Binder edits against a bacterial C39 peptidase domain protein

The target is a bacterial protein containing a cysteine peptidase domain of family C39, and the binder is a 64-residue minibinder.

Target sequence: MGIKFIEQYNEKDCGPVCLAMLAKYYNKYISISKLREWSETDKEGTSLYGMVEAGRRIGINLTGVSVNDVNEIDDASLPLIAHIINEKGYYHFLIVEKIKKDKFIIIDPSEGKRKISKNYFETL

Starting design: MIEEYIRRLREAIEAGDEEEQVRLFNEVAENVTEPVPRELARLFDEAFAEQHFLALPVNGISDQ

Backbone model:
């Protein structure tokens, strides 16, 4: 059973939407509005610490890990939220759900579920 | 305590000490239970914009 995609309505909500997808996956039922509030999402988006704080409030404990080589990411560390720079050059949050045949299955609140190569992910 | 974290993070950023930056992020996440000031949150975002991406794996699930 995989993570169910939730589409963001606003460009600034990728953080809260990622949290909503994880919450639903772990049987926690919290509105995006509440997650936006707890993560302190504003017109500039959501901070990394805001993601951790909102996660703590819903009982999903998030830990920061610097990833120097995407091959360090294994099944034991998934799912995870990644903080990346999107194709437009803006900071963005997405979920790395699982690894299949050396590719990442990601869920992007703005574009949906995608299968991408590790090399492509590393360019982000 | 928060002011000390801000000072240590600014020094780590200035020194290019990426390991210290990640260590401070997790130290604040584990030890500070109050909302952090916007200045500290923005410093973390700035720090990680200039290095490899920061991943947020799930470290535990609680019933609250």
């Amino acid at each position: 059973m995989g993570i169910k995609f939730i589409e963001q309505y606003n460009e600034k909500d990728c953080g809260p939407v990622c949290l909503a997808m994880l919450a639903k996956y772990y049987n926690k039922y919290i509105s995006i509005s509440k997650l936006r509030e707890w993560s302190e999402t504003d017109k500039e988006g959501t901070s990394l610490y805001g993601m951790v704080e909102a996660g703590r409030r819903i009982g999903i404990n998030l830990t920061g890990v610097s990833v120097n080589d995407v091959n360090e990411i294994d099944d034991a560390s998934l799912p995870l939220i990644a903080h990346i720079i999107n194709e437009k050059g803006y900071y963005h949050f997405l979920i790395v759900e699982k690894i299949k045949k050396d590719k990442f299955i990601i869920i992007d609140p703005s574009e949906g579920k995608r299968k991408i190569s590790k090399n492509y992910f590393e360019t982000l | 305590m928060i002011e000390e974290y801000i000072r240590r993070l600014r020094e780590a950023i200035e020194a290019g000490d990426e390991e210290e930056q990640v260590r401070l992020f997790n130290e604040v996440a584990e030890n500070v239970t109050e909302p952090v000031p916007r200045e500290l949150a923005r410093l973390f975002d700035e720090a990680f914009a200039e290095q490899h991406f920061l991943a947020l794996p799930v470290n535990g699930i609680s019933d609250q």

The site includes the target's strand residues Ile60 to Val67 and Leu80 to His83, beside a helical patch around Leu48 and Tyr49. The binder lays its C-terminal strands along the former and rests its second and third helices against the latter. All structures and binding effects described here are predicted by computation, not measured. Each variant is made from the best design so far, called the reference, and compared with it.

1. Q51H, in the loop before the binder's first strand, leaves the ranking essentially unchanged. Gln51 only grazes the target's Ser66, and the histidine finds no lasting partner. With little to lose and nothing gained, the starting design remains the reference.

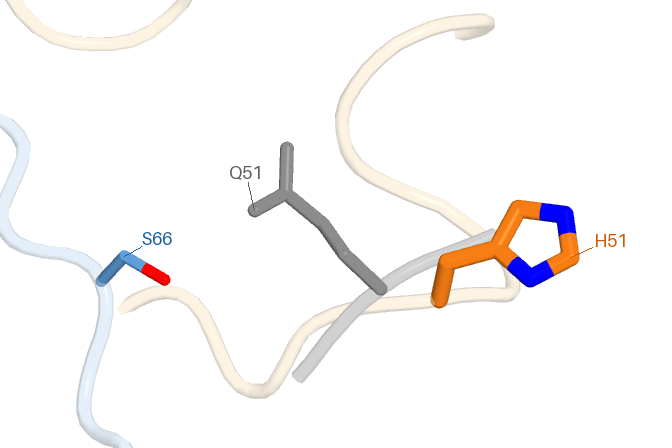
Q51H near the target's Ser66, with the old side chain in gray, the new one in orange and target residues in blue. Only one of the repeated predictions is pictured each time, with dashes for its possible hydrogen bonds; the text goes by what most predictions agree on, which may be fewer bonds.

2. L54F, in the binder's first strand, is computed to be favorable. Leu54 lies against the target's Leu48, Gly64 and Val65 and forms a backbone hydrogen bond with His83. Phenylalanine keeps all of this and also reaches the target's Ser66. The broad, flat ring probably covers the surface more fully, helped by the absence of a side chain on Gly64. This variant becomes the reference.

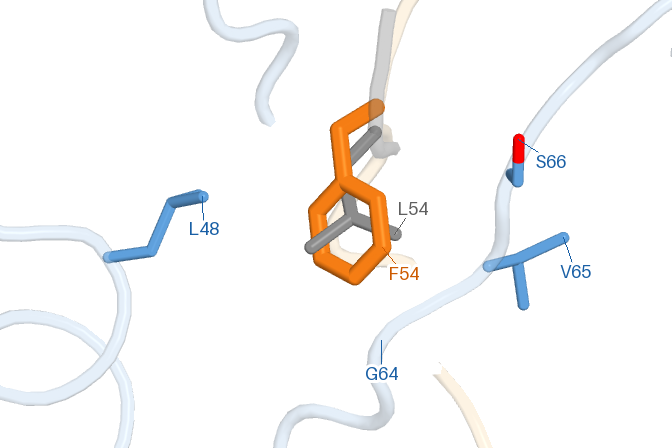
L54F with the target's Leu48, Gly64, Val65 and Ser66.

3. N26P, in the binder's second helix, ranks far worse. Asn26 touches the target's Gly64 and hydrogen-bonds to its backbone. Proline can donate no hydrogen bond, holds no stable contact here, and tends to disrupt helices. New contacts from the binder's Ala29 and Phe44 to the target's Tyr49 do not compensate, and the edit is dropped.

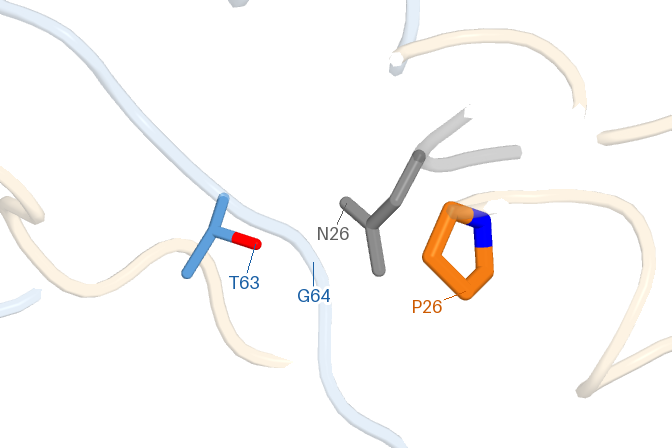
N26P beside the target's Thr63 and Gly64.

4. N26Y is also computed to be strongly unfavorable. Tyrosine keeps a hydrogen bond to the backbone of the target's Gly64 and adds contact with Thr63, but the binder's neighboring Phe25 loses its contact with Gly64. The hydrogen bond alone is evidently not enough. Both substitutions suggest a need for a compact, helix-compatible side chain that lets the helix sit close, and Asn26 stays.

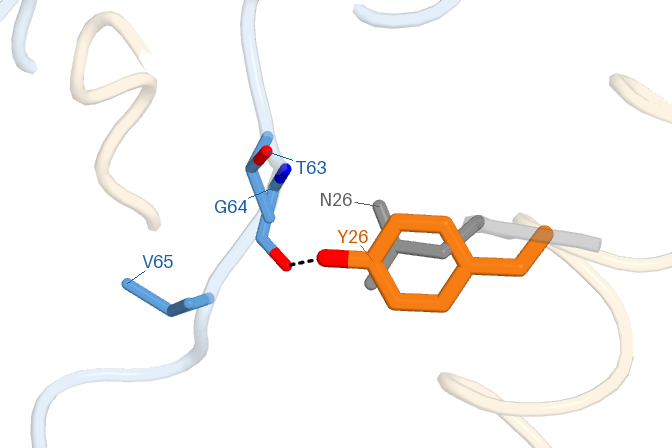
N26Y with the target's Thr63, Gly64 and Val65.

5. A55R, in the binder's first strand, ranks about level with the reference. Ala55 pairs its backbone with the target's Val65 and touches Leu80. Arginine keeps both and extends to Val67, Ala82 and Phe121, while the binder's Val58 gains a backbone bond to the target's Pro79. However, the binder's Gln51, His52 and Phe53 lose contacts with the target's Ser66, Asn68 and Ala82, respectively. Gains and losses appear to cancel, and alanine is retained.

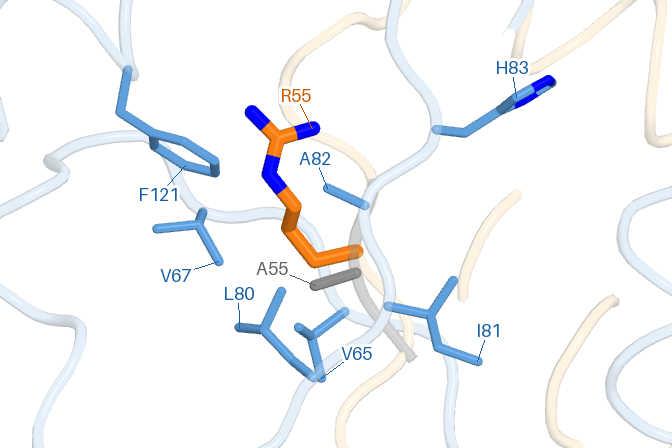
A55R among the target's Val65, Val67, Leu80, Ala82 and Phe121.

6. With L56W, the design ranks worse. The binder's Leu56, on the same strand, nestles among the target's Leu48, Met51 and Leu62 and is backbone-bonded to Ile81. Tryptophan preserves these interactions and further presses against Ile81, His83 and Phe93, but the binder's Phe54 comes away from the target's Leu48. The indole probably overfills a hydrophobic pocket that leucine already fits, so the reference stands.

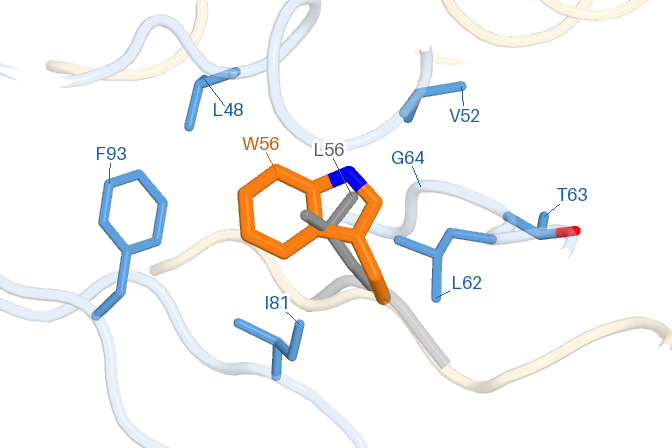
L56W with the target's Leu48, Leu62, Ile81 and Phe93.

7. Q51H, now made in a binder carrying Phe54, ranks better. In this reference Gln51 hydrogen-bonds to the target's Ser66. Histidine keeps that bond and also rests its ring against the serine, and the binder's His52 gains a hydrogen bond to the target's Glu122. Since the same edit was neutral in variant 1, Phe54 may position the loop so that histidine can engage. The reference now carries L54F and Q51H.

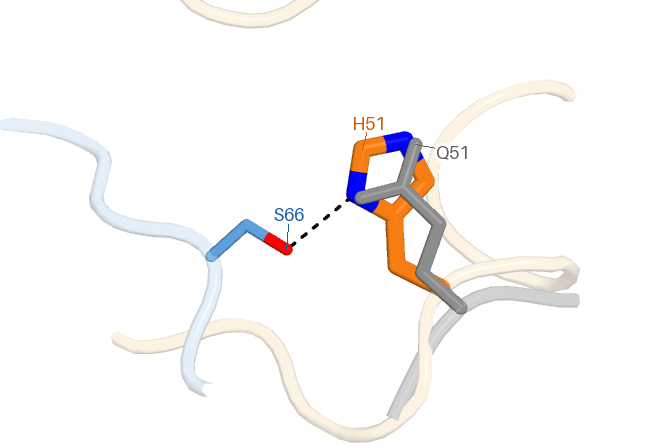
Q51H beside the target's Ser66.

8. G60N, in the binder's second strand, is computed to be neutral. Gly60 pairs with the target's Asn61 through the backbone. Asparagine adds side-chain contact and hydrogen bonding to that residue, and the binder's Ser62 bonds to it too, while the binder's Val58 leaves the target's Tyr26. The new polar bonds may be worth little when water can satisfy the same groups. Glycine stays.

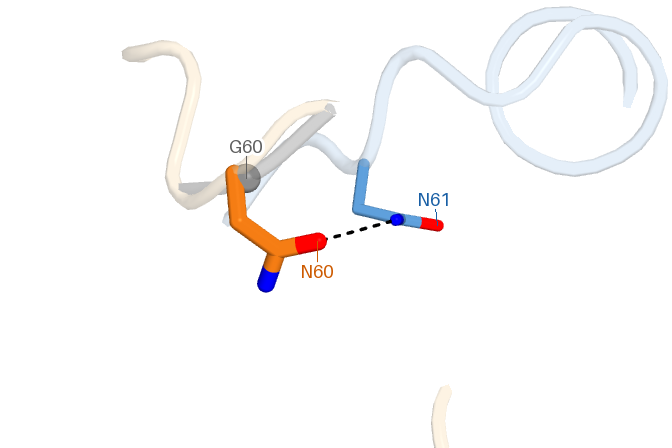
G60N next to the target's Asn61.

9. L56T ranks far worse. Threonine gives up leucine's contacts with the target's Leu48, Met51 and Leu62 and the backbone bond to Ile81, touching only Leu80. The binder's Phe53 also loses its backbone pairing with the target's Val67, and the binder's His52 loses its partners, despite some new contacts from the helices. A short, polar side chain seems unable to anchor the strand. Together with the tryptophan result, this points to a medium-sized hydrophobic residue, and Leu56 is kept.

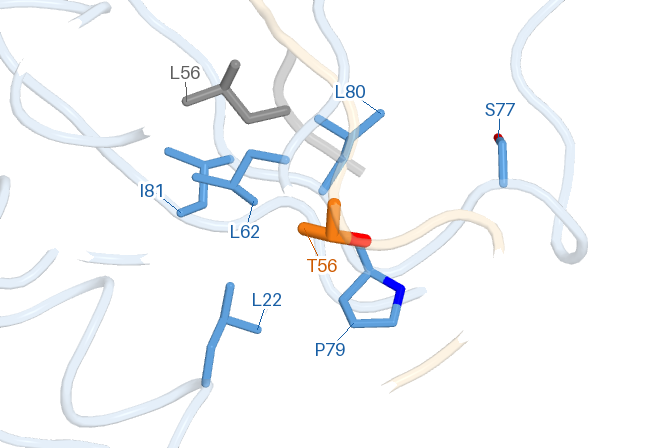
L56T with the target's Leu62, Leu80 and Ile81, the old binder overlaid on the new pose.

10. R42Q, in the binder's third helix, makes no appreciable difference to the ranking. Arg42 forms a salt bridge with the target's Glu44, whereas glutamine has no persistent contact. That ion pair apparently contributes little, as is common for charges exposed to water. The reference is unchanged.

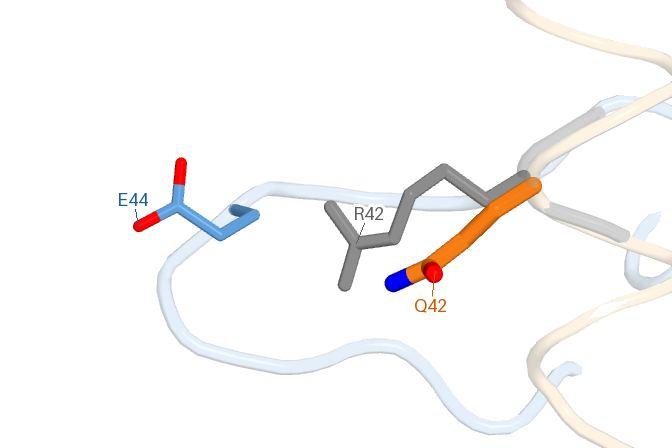
R42Q near the target's Glu44.

11. For V32A, the computed effect is negligible. The binder's Val32, in the loop after the second helix, only brushes the target's Tyr49 and Arg56, and alanine still brushes Tyr49. Trimming so peripheral a side chain seems to cost little, but the edit is not carried forward.

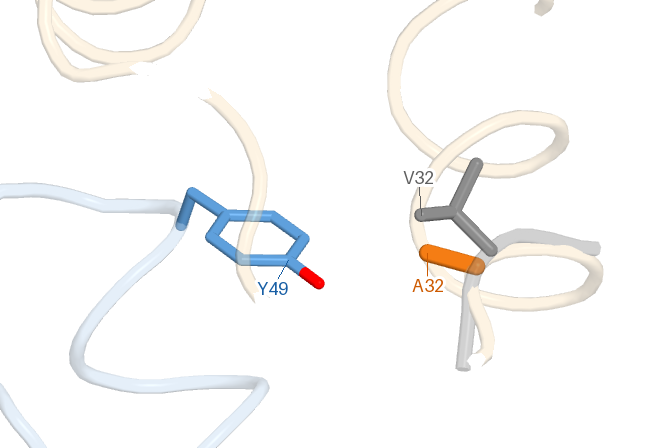
V32A near the target's Tyr49.

12. P57D, in the binder's first strand, ranks about the same as the reference. Aspartate reproduces proline's backbone bond to the target's Thr63 and its contacts with Val65 and Leu80, and the binder's Asp45 picks up contact with the target's Tyr91. Tolerance of such different side chains suggests that this position works mainly through its backbone. Pro57 remains.

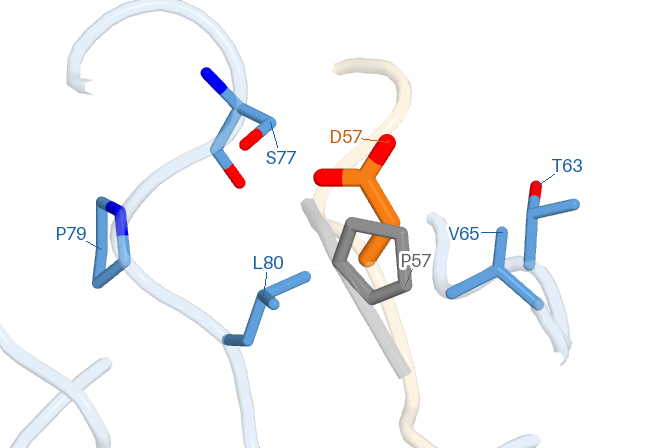
P57D with the target's Thr63, Val65 and Leu80.

13. H51Y is computed to be unfavorable. Tyrosine loses the hydrogen bond and close contact that the binder's His51 makes with the target's Ser66, and the binder's His52 releases the target's Asn68 and Glu122. The binder's Glu18 engages Ser66 instead, without restoring the ranking. Tyrosine's polar group probably sits too far out to replace that of histidine or glutamine, and His51 is retained.

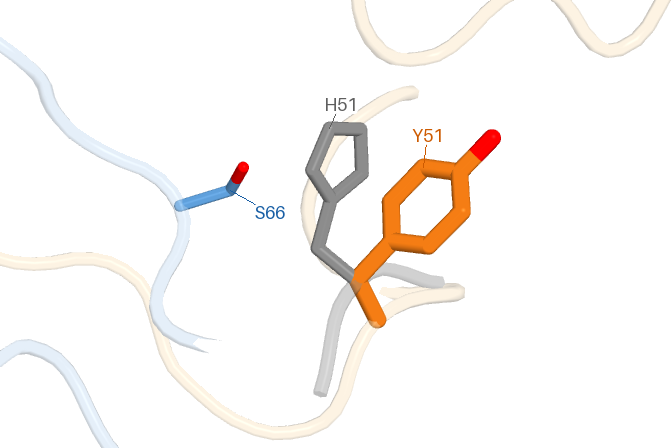
H51Y beside the target's Ser66.

14. A41Q, in the binder's third helix, ranks better. Ala41 is scarcely in contact with the target's Ser47 and Tyr49. Glutamine is long enough to lie against Tyr49 and hydrogen-bond to the target's Glu40 and Ser47. Its amide can both donate and accept hydrogen bonds, which likely suits this polar edge of the site. A41Q joins L54F and Q51H in the reference.

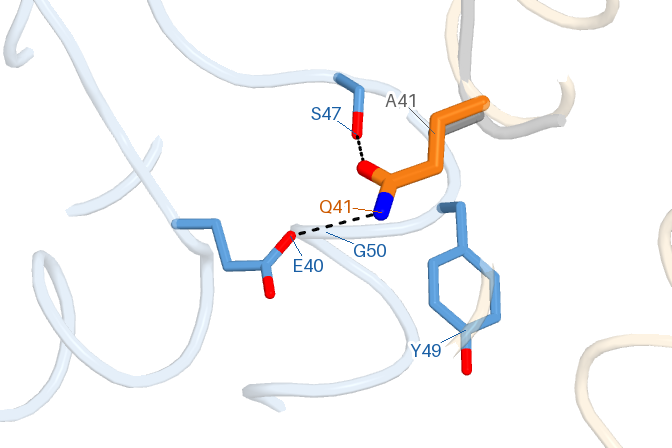
A41Q with the target's Glu40, Ser47 and Tyr49.

15. D63Q, near the binder's C-terminus, ranks neither better nor worse. Asp63 has only a marginal contact with the target's Lys28, and glutamine has no stable one. The opposite charges seem to add little at this loose end of the chain, and the reference stays as it is.

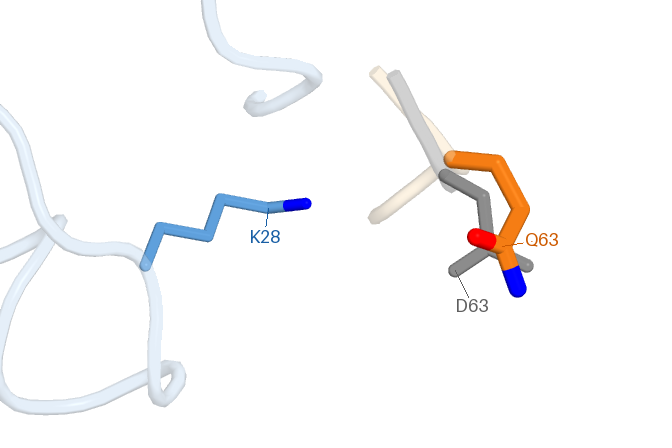
D63Q near the target's Lys28.

16. F54Y is computed to be highly unfavorable. Like the binder's Phe54, tyrosine contacts the target's Leu48, Gly64, Val65 and Ser66 and keeps the backbone bond to His83. The only contact lost is between the binder's Pro57 and the target's Leu80, which hardly explains so large a drop. One possibility is that the added hydroxyl is buried without a partner, a cost that neither leucine nor phenylalanine would pay. Phe54 stays.

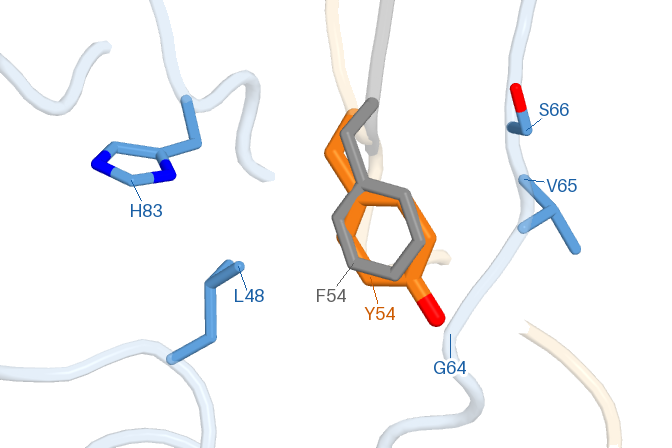
F54Y among the target's Leu48, Gly64, Val65, Ser66 and His83.

17. A55E ranks far below the reference. Glutamate keeps alanine's backbone bond to the target's Val65 and its contact with Leu80, and also reaches Val67 and Ala82. Although new contacts appear elsewhere, the binder's His51 loses the target's Ser66, and the binder's Gln41 loses its bond to the target's Glu40. Arginine was tolerated here, so length alone is an unlikely cause. Glutamate may hold its negative charge among hydrophobic residues, where arginine's longer chain could carry its charge toward water. The edit is dropped.

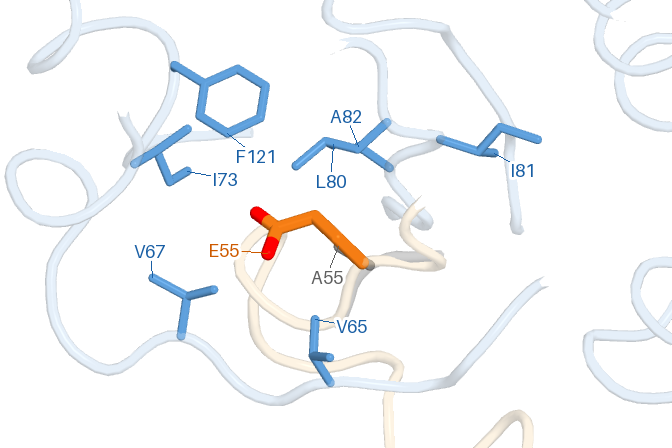
A55E with the target's Val65, Val67, Leu80 and Ala82.

18. H52F, in the loop before the binder's first strand, ranks far worse. His52 touches the target's Asn68 and hydrogen-bonds to Glu122, a bond that phenylalanine's ring cannot make. The pose shifts, and Phe52 takes up the contacts with the target's Leu48, Gly64 and His83 that the binder's Phe54 makes in the reference, suggesting that the strand slips out of register. Bonds from the binder's His51 to the target's Ser66 and from its Gln41 to the target's Glu40 are also lost. His52 is kept.

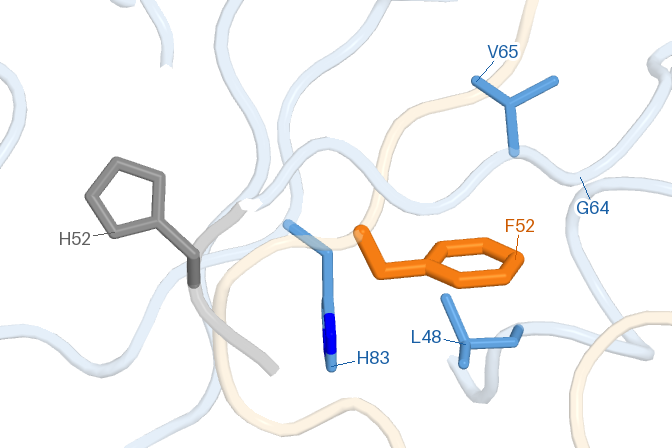
H52F with the target's Leu48, Gly64, Val65 and His83, the old binder overlaid on the new pose.

The best design overall is variant 14, which carries A41Q, Q51H and L54F. It ranks far better than the starting design, and its interface is predicted with confidence.

Final design: MIEEYIRRLREAIEAGDEEEQVRLFNEVAENVTEPVPRELQRLFDEAFAEHHFFALPVNGISDQ

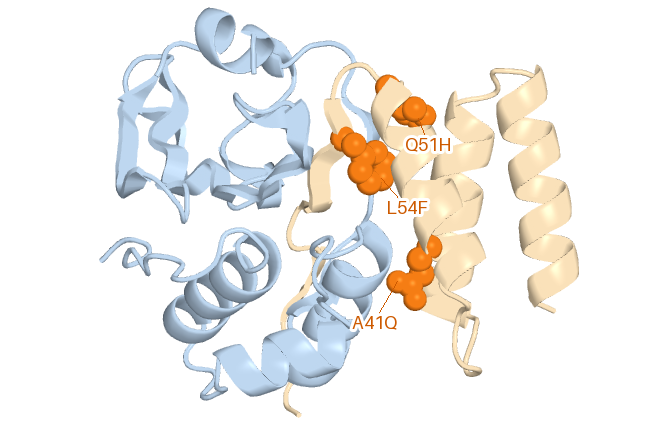
The final complex, with the target in pale blue, the binder in pale orange and the side chains that differ from the start as orange spheres.

Against this target, the predictions favor a binder strand, Phe53 to Pro57, whose backbone pairs with the target's Thr63, Val65, Val67, Ile81 and His83. On that strand they favor phenylalanine at 54, over the target's Leu48 and Gly64, and leucine at 56, in the pocket by the target's Met51 and Leu62. Alanine suffices at 55.

Around this core, the predictions favor well-placed polar side chains: the binder's Asn26 at the backbone of the target's Gly64, Gln41 at the target's Glu40 and Ser47, His51 at the target's Ser66 when Phe54 is present, and His52 at the target's Asn68 and Glu122. The binder's Phe25, Phe48 and Phe53 supply further hydrophobic contact in the model, though they are untested. Binder positions 32, 42, 57, 60 and 63 tolerate the substitutions tried.

The predictions disfavor proline or tyrosine at binder position 26, tyrosine at 51 or 54, phenylalanine at 52, glutamate at 55, and tryptophan or threonine at 56. Added contacts appear to help only when the side chain fits without dislodging its neighbors.